# Varying a nanobody against a Lachnospiraceae multidrug transporter

Our target is a multidrug transporter from Lachnospiraceae, possibly just one domain of it: MDIRKQDWKLFREKVPEWQELYMEKLLKQYIALLSDESSYASKRFWKLDEKIKKDKRTPGVQLQLDKSEMEIDTAHLIMDGAITLDDLSDFSKEFQDTVNSLIERFN

Our starting binder is this nanobody, numbered sequentially along its chain: QVQLVESGGGSVQAGGSLRLSCAASGSTSSIAEMGWFRQAPGKEREGVAALNTYNGDTYYADSVKGRFTVSLDNAKNTVYLQMNSLKPEDTALYYCAALKAFSYPNIDPENYDYWGQGTQVTVSA

Here is the predicted structure of the unmutated complex.
Amino acid sequence: MDIRKQDWKLFREKVPEWQELYMEKLLKQYIALLSDESSYASKRFWKLDEKIKKDKRTPGVQLQLDKSEMEIDTAHLIMDGAITLDDLSDFSKEFQDTVNSLIERFN
Amino acid sequence: QVQLVESGGGSVQAGGSLRLSCAASGSTSSIAEMGWFRQAPGKEREGVAALNTYNGDTYYADSVKGRFTVSLDNAKNTVYLQMNSLKPEDTALYYCAALKAFSYPNIDPENYDYWGQGTQVTVSA
Repeated sequence: MDIRKQDWKLFREKVPEWQELYMEKLLKQYIALLSDESSYASKRFWKLDEKIKKDKRTPGVQLQLDKSEMEIDTAHLIMDGAITLDDLSDFSKEFQDTVNSLIERFN
Repeated sequence: QVQLVESGGGSVQAGGSLRLSCAASGSTSSIAEMGWFRQAPGKEREGVAALNTYNGDTYYADSVKGRFTVSLDNAKNTVYLQMNSLKPEDTALYYCAALKAFSYPNIDPENYDYWGQGTQVTVSA
């Protein structure tokens, strides 16, 4: 079996779970933002609007499924705080090393 | 597990219309996108249309734009493909497919996790 094909199958299995958990984290952030009564209601409303617009463009919320971008998408998921390197333990060593290198490059 | 069952295929003369249905069962709440694919004899399976179940966004292959419409009935967990102005080139085995990741609509068969068995569409000149 092609190791990269195995990683792609696993990625497609994991991403829905990762996205659901990440969106749960985002919902908690939205609740905290909206509950901050030290800020005017209008400020909280437009801050939420801006945050949702930004979050919708992240792979933890919606991504372009493309095998050629698998490692880059995973690196962004880690950098966004959706997952950690520990979440990659079932992926190939090559995949994990590539993702780690990408994170180092993007920082 | 998700199971997909297509229906509505048949034979029609060029210029005619058919409506395909794909009923989803099982863990249907986990489906983020549904799509229609087709395979003519001796050709590769190709994407026809896709629909994002959570926001309704759609995508169509250039060869079917303006003629085909994908739609969803959430209450019945059923996606439809309305095929108008059919051409002999549309003759193929049509498949329904689904995927679980939240993604932009796409018609790449490699991205789809679950597949139906297909329904035949034949368009005569």

Every structure and outcome I describe is a computed prediction, with no assay behind it.

Variant 1. We begin with the binder substitutions F102L and S103E, in CDR3. Phe102 rests against the target's Gln19 and Met23, and Ser103 against its Leu63 and Leu65. What the pair produces is far weaker predicted binding. No reliable complex emerges, perhaps because a ring is lost and a charge arrives beside two leucines. The starting design remains the parent sequence.

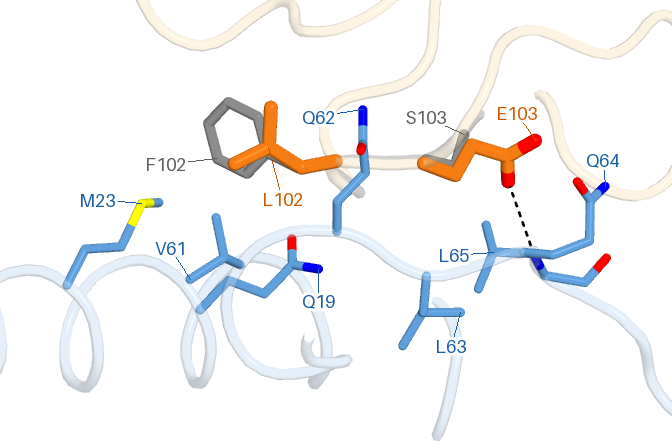
F102L and S103E near target Gln19, Met23 and Leu63, with old side chains gray, new ones orange and target residues blue. In every panel, a dashed line is a polar contact in that particular model; the text goes by what most predictions agree on, which may be fewer bonds.

Variant 2. Next come Y54W, in CDR2, and N111A, in CDR3. Tyr54 hydrogen-bonds to target Gln62, and Asn111 to the backbone of target Leu65. I'd call this pair a predicted winner, and it becomes the parent sequence. Both bonds go, but Ala111 still touches Leu65, while binder Asn106 and Glu110 gain hydrogen bonds to target Leu65 and Trp8, respectively. The smaller alanine may let the loop settle differently.

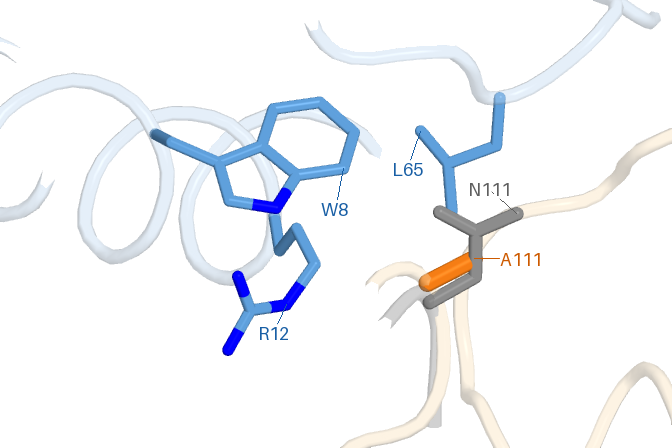
N111A beside target Trp8, Arg12 and Leu65.

Variant 3. Now take S103G, Y104F and E110R. Ser103 touches target Leu63, Tyr104 lies along target Gln62 to Gln64, and Glu110 forms a salt bridge with target Lys67. With these substitutions, affinity is expected to decrease sharply. The binder's placement becomes uncertain. Arginine could repel Lys67, and glycine could loosen the loop.

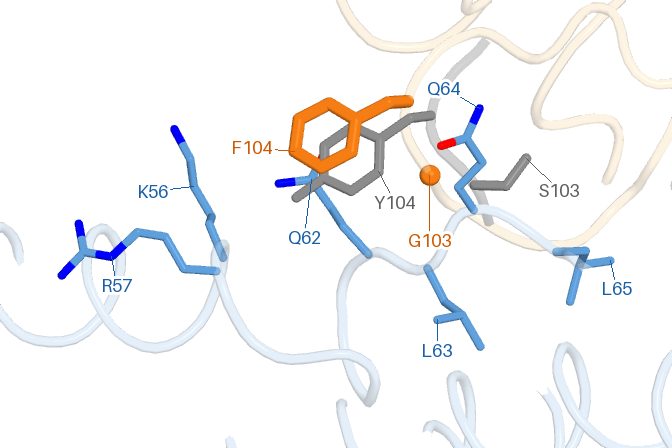
Y104F and S103G near target Gln62, Leu63 and Gln64.

Variant 4. Y104D and P105G alter neighbors. Tyr104 pairs its backbone with that of target Leu63, while Pro105 only grazes target Gln64. Versus the parent sequence, this variant is predicted to bind far worse. With no dependable structure, I can only suggest that aspartate covers too little surface and glycine adds too much freedom.

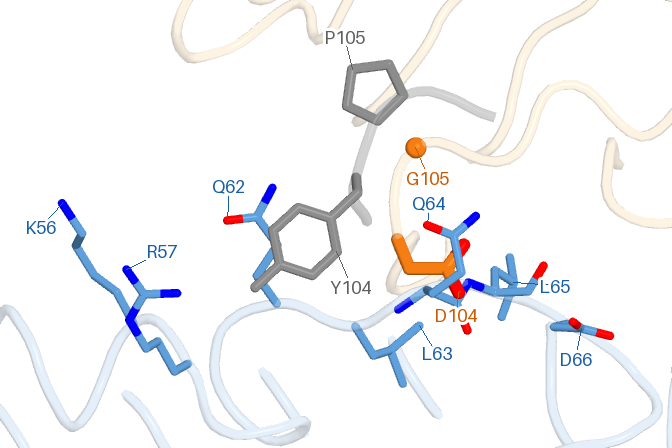
Y104D and P105G, overlaid on the parent's pose, near target Gln62 to Asp66.

Variant 5. Y104H changes the ring lying along target Gln62 to Gln64, and N106Y replaces an amide bonded to the backbone of target Leu65. Introduce both and what you get is a steep decline in predicted binding. The new contacts are unresolved, though a bulky tyrosine may not fit where the amide sits.

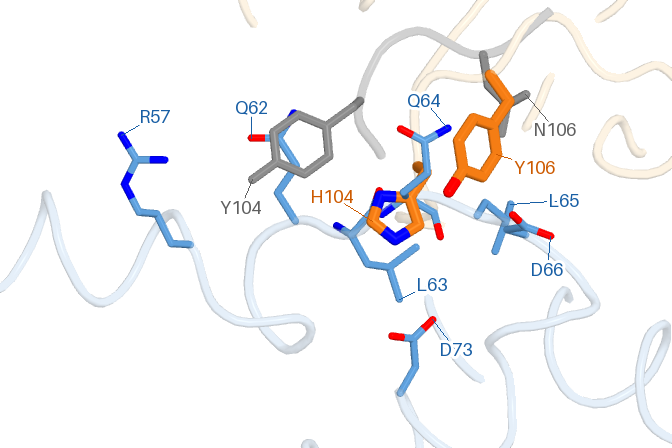
Y104H and N106Y, overlaid on the parent's pose, near target Gln64, Leu65 and Asp66.

Variant 6. F102P comes with the reversion A111N. The Phe102 backbone hydrogen-bonds to target Gln19 and Leu63, and Ala111 touches target Leu65. For modelled binding, the pair is highly detrimental. No convincing arrangement appears. Proline lacks a backbone NH and could disrupt the pairing with Leu63, although the reversion may also contribute.

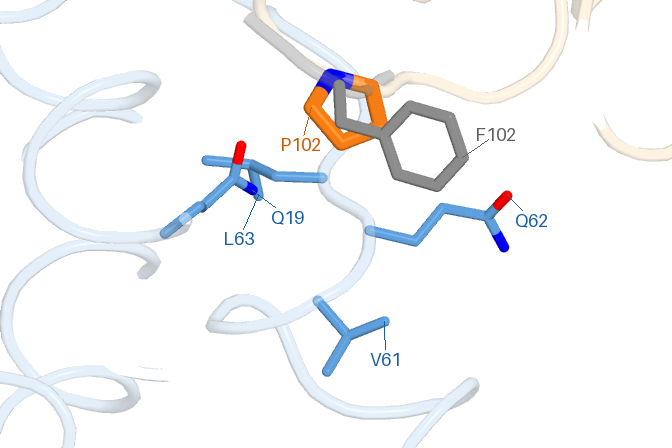
F102P beside target Gln19 and Val61 to Leu63.

Variant 7. L99I and P105A change CDR3 residues that merely brush the target, at its Leu65 and Gln64 respectively. What they produce is much weaker computed binding, without a trustworthy complex. Such light contacts don't explain the loss, so I suspect a change in loop shape.

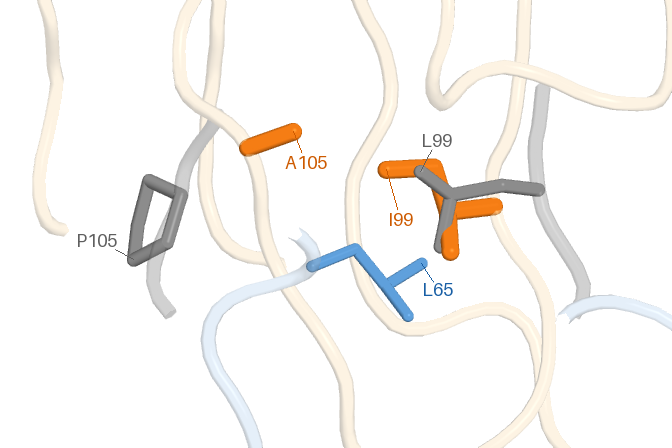
L99I and P105A with target Leu65.

Variant 8. S103F, E110Y and D113Y bring in aromatic rings. Ser103 sits against target Leu63, while Glu110 and Asp113 pair with target Lys67 and Arg12. I'd call this set a heavy loser for predicted binding. The binder finds no clear position, plausibly because both salt bridges are removed and the rings crowd the interface.

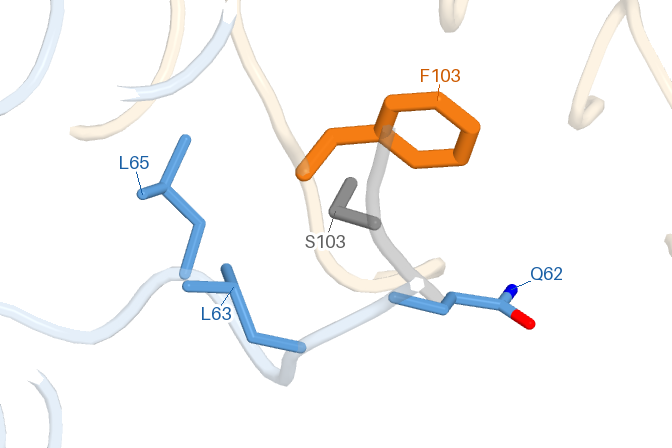
S103F, overlaid on the parent's pose, beside target Gln62, Leu63 and Leu65.

Variant 9. Consider Y104F, A111G and D113W. The old residues meet the target at Gln62 to Gln64, Leu65 and Arg12, respectively. With these changes, predicted affinity falls a long way. I have no reliable new contacts to offer, but tryptophan cannot replace the charge facing Arg12, and glycine removes the methyl group beside Leu65.

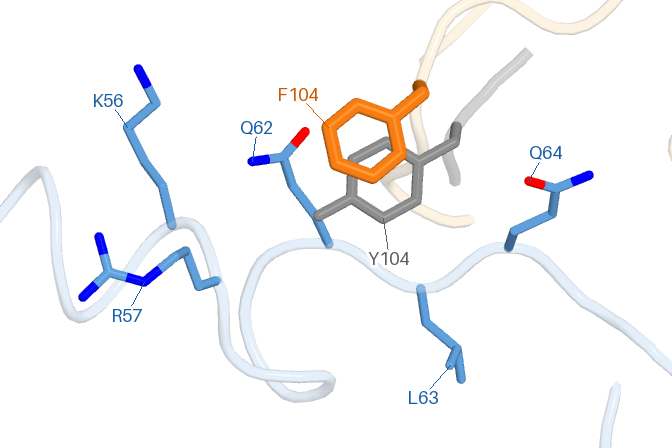
Y104F near target Lys56, Arg57 and Gln62 to Gln64.

Variant 10. Here we have F102L, S103T and A111D, at positions touching target Gln19, Leu63 and Leu65, respectively. Against the parent sequence, the modelled binding is far worse. The geometry is uncertain, but an acid beside Leu65 could be costly, as could losing the phenylalanine ring.

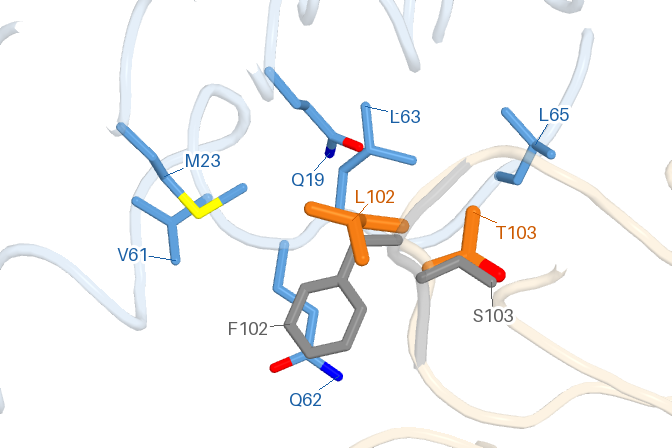
F102L and S103T, overlaid on the parent's pose, near target Gln19, Met23 and Leu63.

Variant 11. Now for S103V, N106Q and D108N. Ser103 touches target Leu63, Asn106 bonds to the backbone of target Leu65, and Asp108 has no lasting contact. Introduce these and you get an improvement in predicted binding, so all three carry forward. Val103 now reaches Leu65, Gln106 keeps the hydrogen bond while resting against target Gln64 and Leu65, and Asn108 also bonds to the Leu65 backbone. Fuller coverage of that leucine seems to outweigh losing the bridge from binder Glu110 to target Lys67.

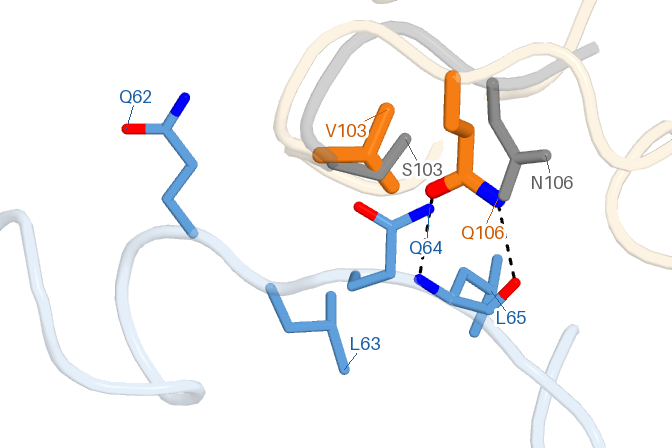
S103V and N106Q along target Gln62 to Leu65.

Variant 12. N52S, in CDR2, accompanies Y104K. Asn52 skims target Gln62, and Tyr104 covers both that residue and target Leu63. For predicted binding, the pair is detrimental. Ser52 makes no steady contact, and binder Val103 loses its backbone bond to Gln62. Lys104 keeps the backbone pairing with Leu63 but no longer packs against it, suggesting that a flexible chain replaces the ring poorly.

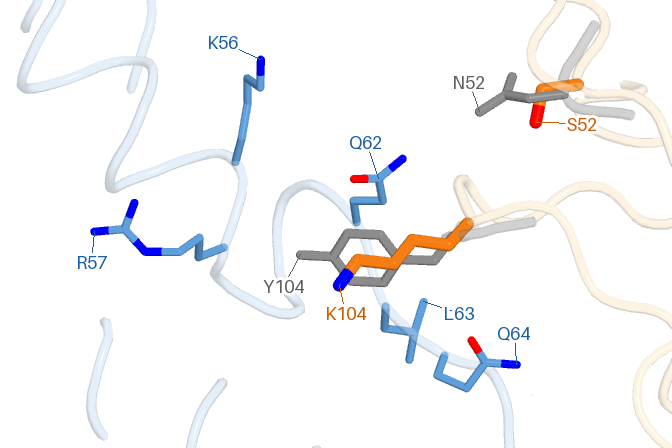
Y104K and N52S near target Gln62, Leu63 and Gln64.

Variant 13. A101I enlarges a residue touching target Pro16, while E110A trims one with a backbone hydrogen bond to target Trp8. What this produces is far weaker modelled binding. Ile101 spreads across target Arg12, Val15, Pro16, Leu63 and Leu65, yet the Trp8 bond disappears and binder Gln106 lets go of the target. The extra bulk may displace the loop, though losing the glutamate could matter too.

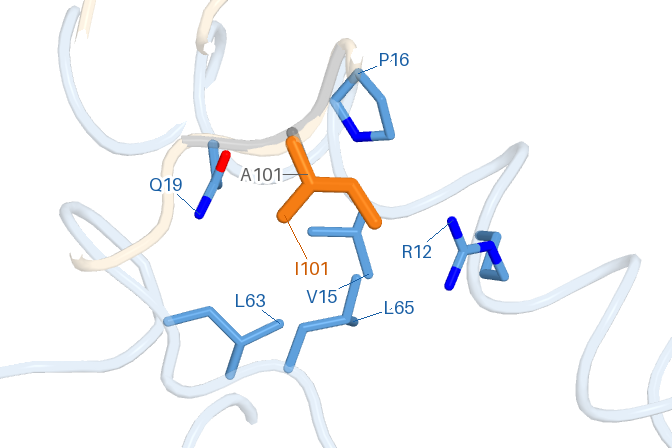
A101I among target Arg12, Val15, Pro16 and Leu65.

Variant 14. Next are F102G, Y104W and D113S. Phe102 lies on target Gln19 and Met23, Tyr104 covers target Gln62 and Leu63, and Asp113 pairs with target Arg12. I'd call this a predicted loser by a wide margin. Trp104 preserves the tyrosine's contacts and Gly102 keeps the backbone bonds, so the missing phenylalanine packing and salt bridge are the likelier causes.

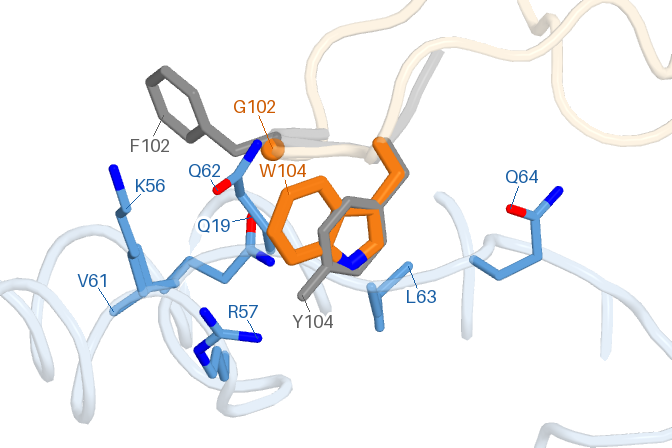
Y104W and F102G near target Gln19, Gln62 and Leu63.

Variant 15. A101Q, A111E and D113Y replace residues facing target Pro16, Leu65 and Arg12, respectively. In this event, affinity is expected to drop steeply. No credible complex forms. Larger polar groups may fit badly against those nonpolar neighbors, and tyrosine cannot sustain the salt bridge.

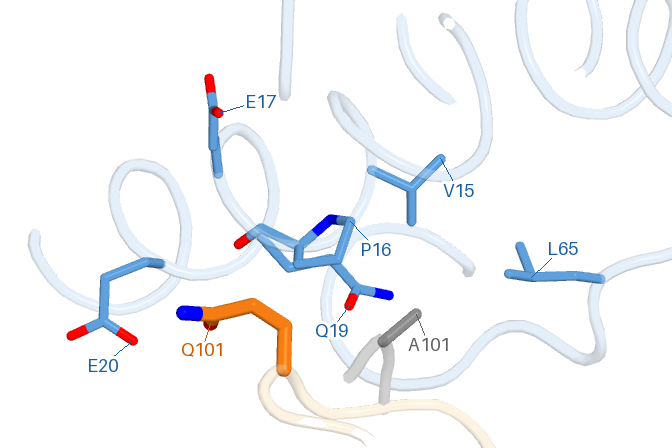
A101Q near target Val15, Pro16 and Gln19.

Variant 16. N52S joins two reversions, Q106N and A111N. Asn52 grazes target Gln62, Gln106 holds target Gln64 and Leu65, and Ala111 touches that same leucine. Versus the parent sequence, this is computed to bind much worse. Asn111 regains its bond to the Leu65 backbone, but Ser52 and Asn106 make no stable contact, and binder Val103 and Glu110 lose their backbone bonds. Asparagine at 111 may gain its bond at the expense of the surrounding loop.

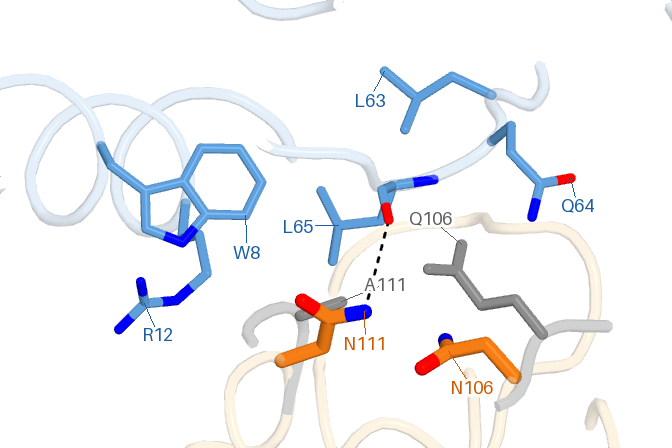
A111N and Q106N near target Trp8, Gln64 and Leu65.

Variant 17. Y104R replaces the ring on target Gln62 and Leu63, and D113N neutralizes the partner of target Arg12. Make both substitutions and you get a large decline in predicted binding. Arg104 retains the ring's contacts, whereas Asn113 scarcely reaches Arg12. That points toward the lost salt bridge, even though binder Glu110 recovers its own with target Lys67, but I can't exclude a cost from the arginine.

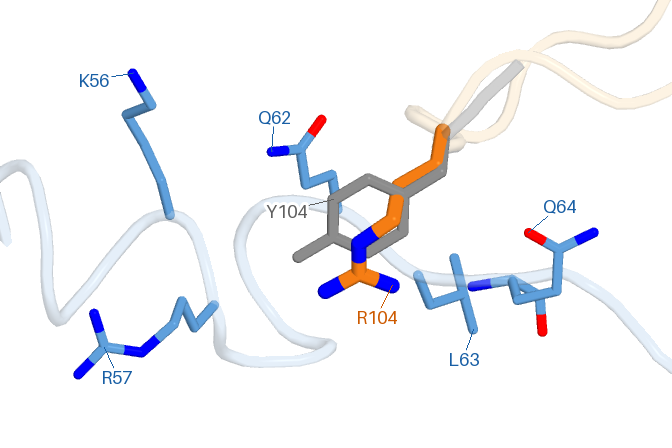
Y104R near target Lys56, Arg57, Gln62 and Leu63.

Variant 18. W54Y restores the original CDR2 tyrosine, alongside P105V. Neither outgoing residue has a steady target contact. For predicted binding, the pair is beneficial, and it becomes the parent sequence. Tyr54 again hydrogen-bonds to target Gln62, and binder Phe102 now leans on that glutamine, although binder Val103 loses its bond there. Val105 makes no lasting contact, so any contribution from it is probably through loop shape.

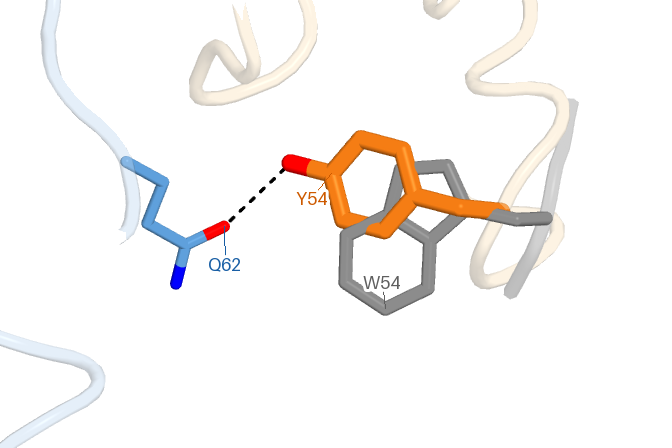
W54Y beside target Gln62.

Variant 19. Take F102L, V103Y and Y104E. Phe102 touches target Gln19, Met23 and Gln62, and Val103 touches target Leu65. Tyr104 covers target Gln62 to Gln64 and now bonds to the backbone of target Lys56. What these substitutions produce is far weaker predicted binding. The complex is no longer well defined, plausibly because two rings are lost and a compact residue between them becomes bulky.

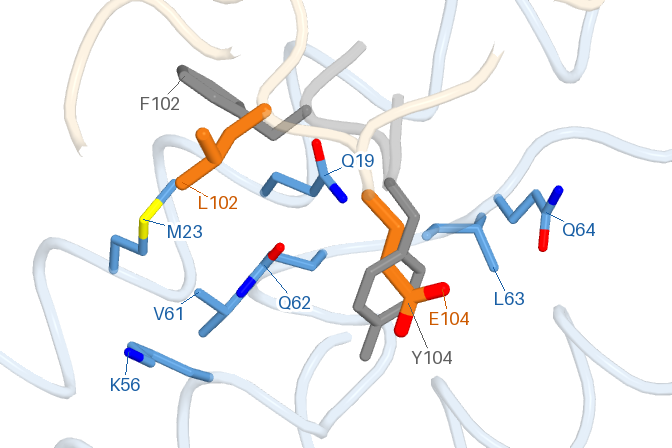
F102L and Y104E near target Gln19, Met23, Lys56 and Gln62.

The best design overall is therefore variant 18: QVQLVESGGGSVQAGGSLRLSCAASGSTSSIAEMGWFRQAPGKEREGVAALNTYNGDTYYADSVKGRFTVSLDNAKNTVYLQMNSLKPEDTALYYCAALKAFVYVQINPEAYDYWGQGTQVTVSA

It differs from the start by S103V, P105V, N106Q, D108N and N111A. Its predicted binding is far better, with moderate confidence in the modelled interface.

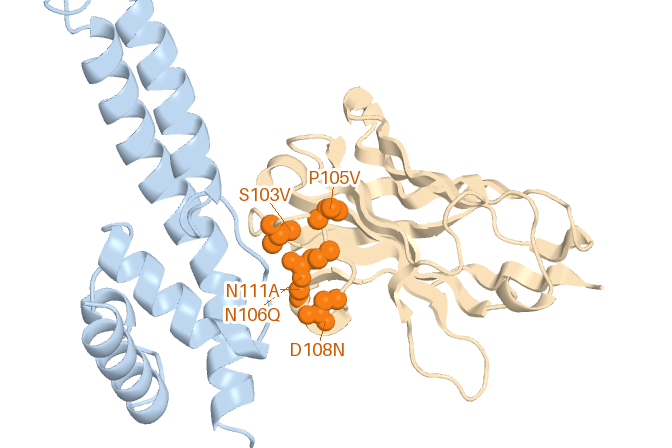
The whole final complex, with the target pale blue, the binder pale orange and side chains that differ from the start as orange spheres.

So what does this target want? The predictions favor a CDR3 that lies along the target loop from Gln62 to Leu65, with binder positions 102 and 104 pairing their backbones with Leu63. They favor phenylalanine at 102, reaching Gln19 and Met23 on the target helix, and an aromatic ring at 104, where tyrosine is the best supported.

Around target Leu65, they favor a compact hydrophobic valine at binder position 103, glutamine's longer amide at 106 and a small alanine at 111. The binder's Ala101 sits against target Pro16, its Asp113 and Glu110 complement target Arg12 and Lys67, and its Tyr54 offers a hydrogen bond to target Gln62.

The disfavored binders remove the ring at 102, put charge at 103, 104 or 111, enlarge 101, place an aromatic at 103, or give up the acid at 110 or 113. Because every variant combines substitutions, each of these preferences remains an inference about residues working together.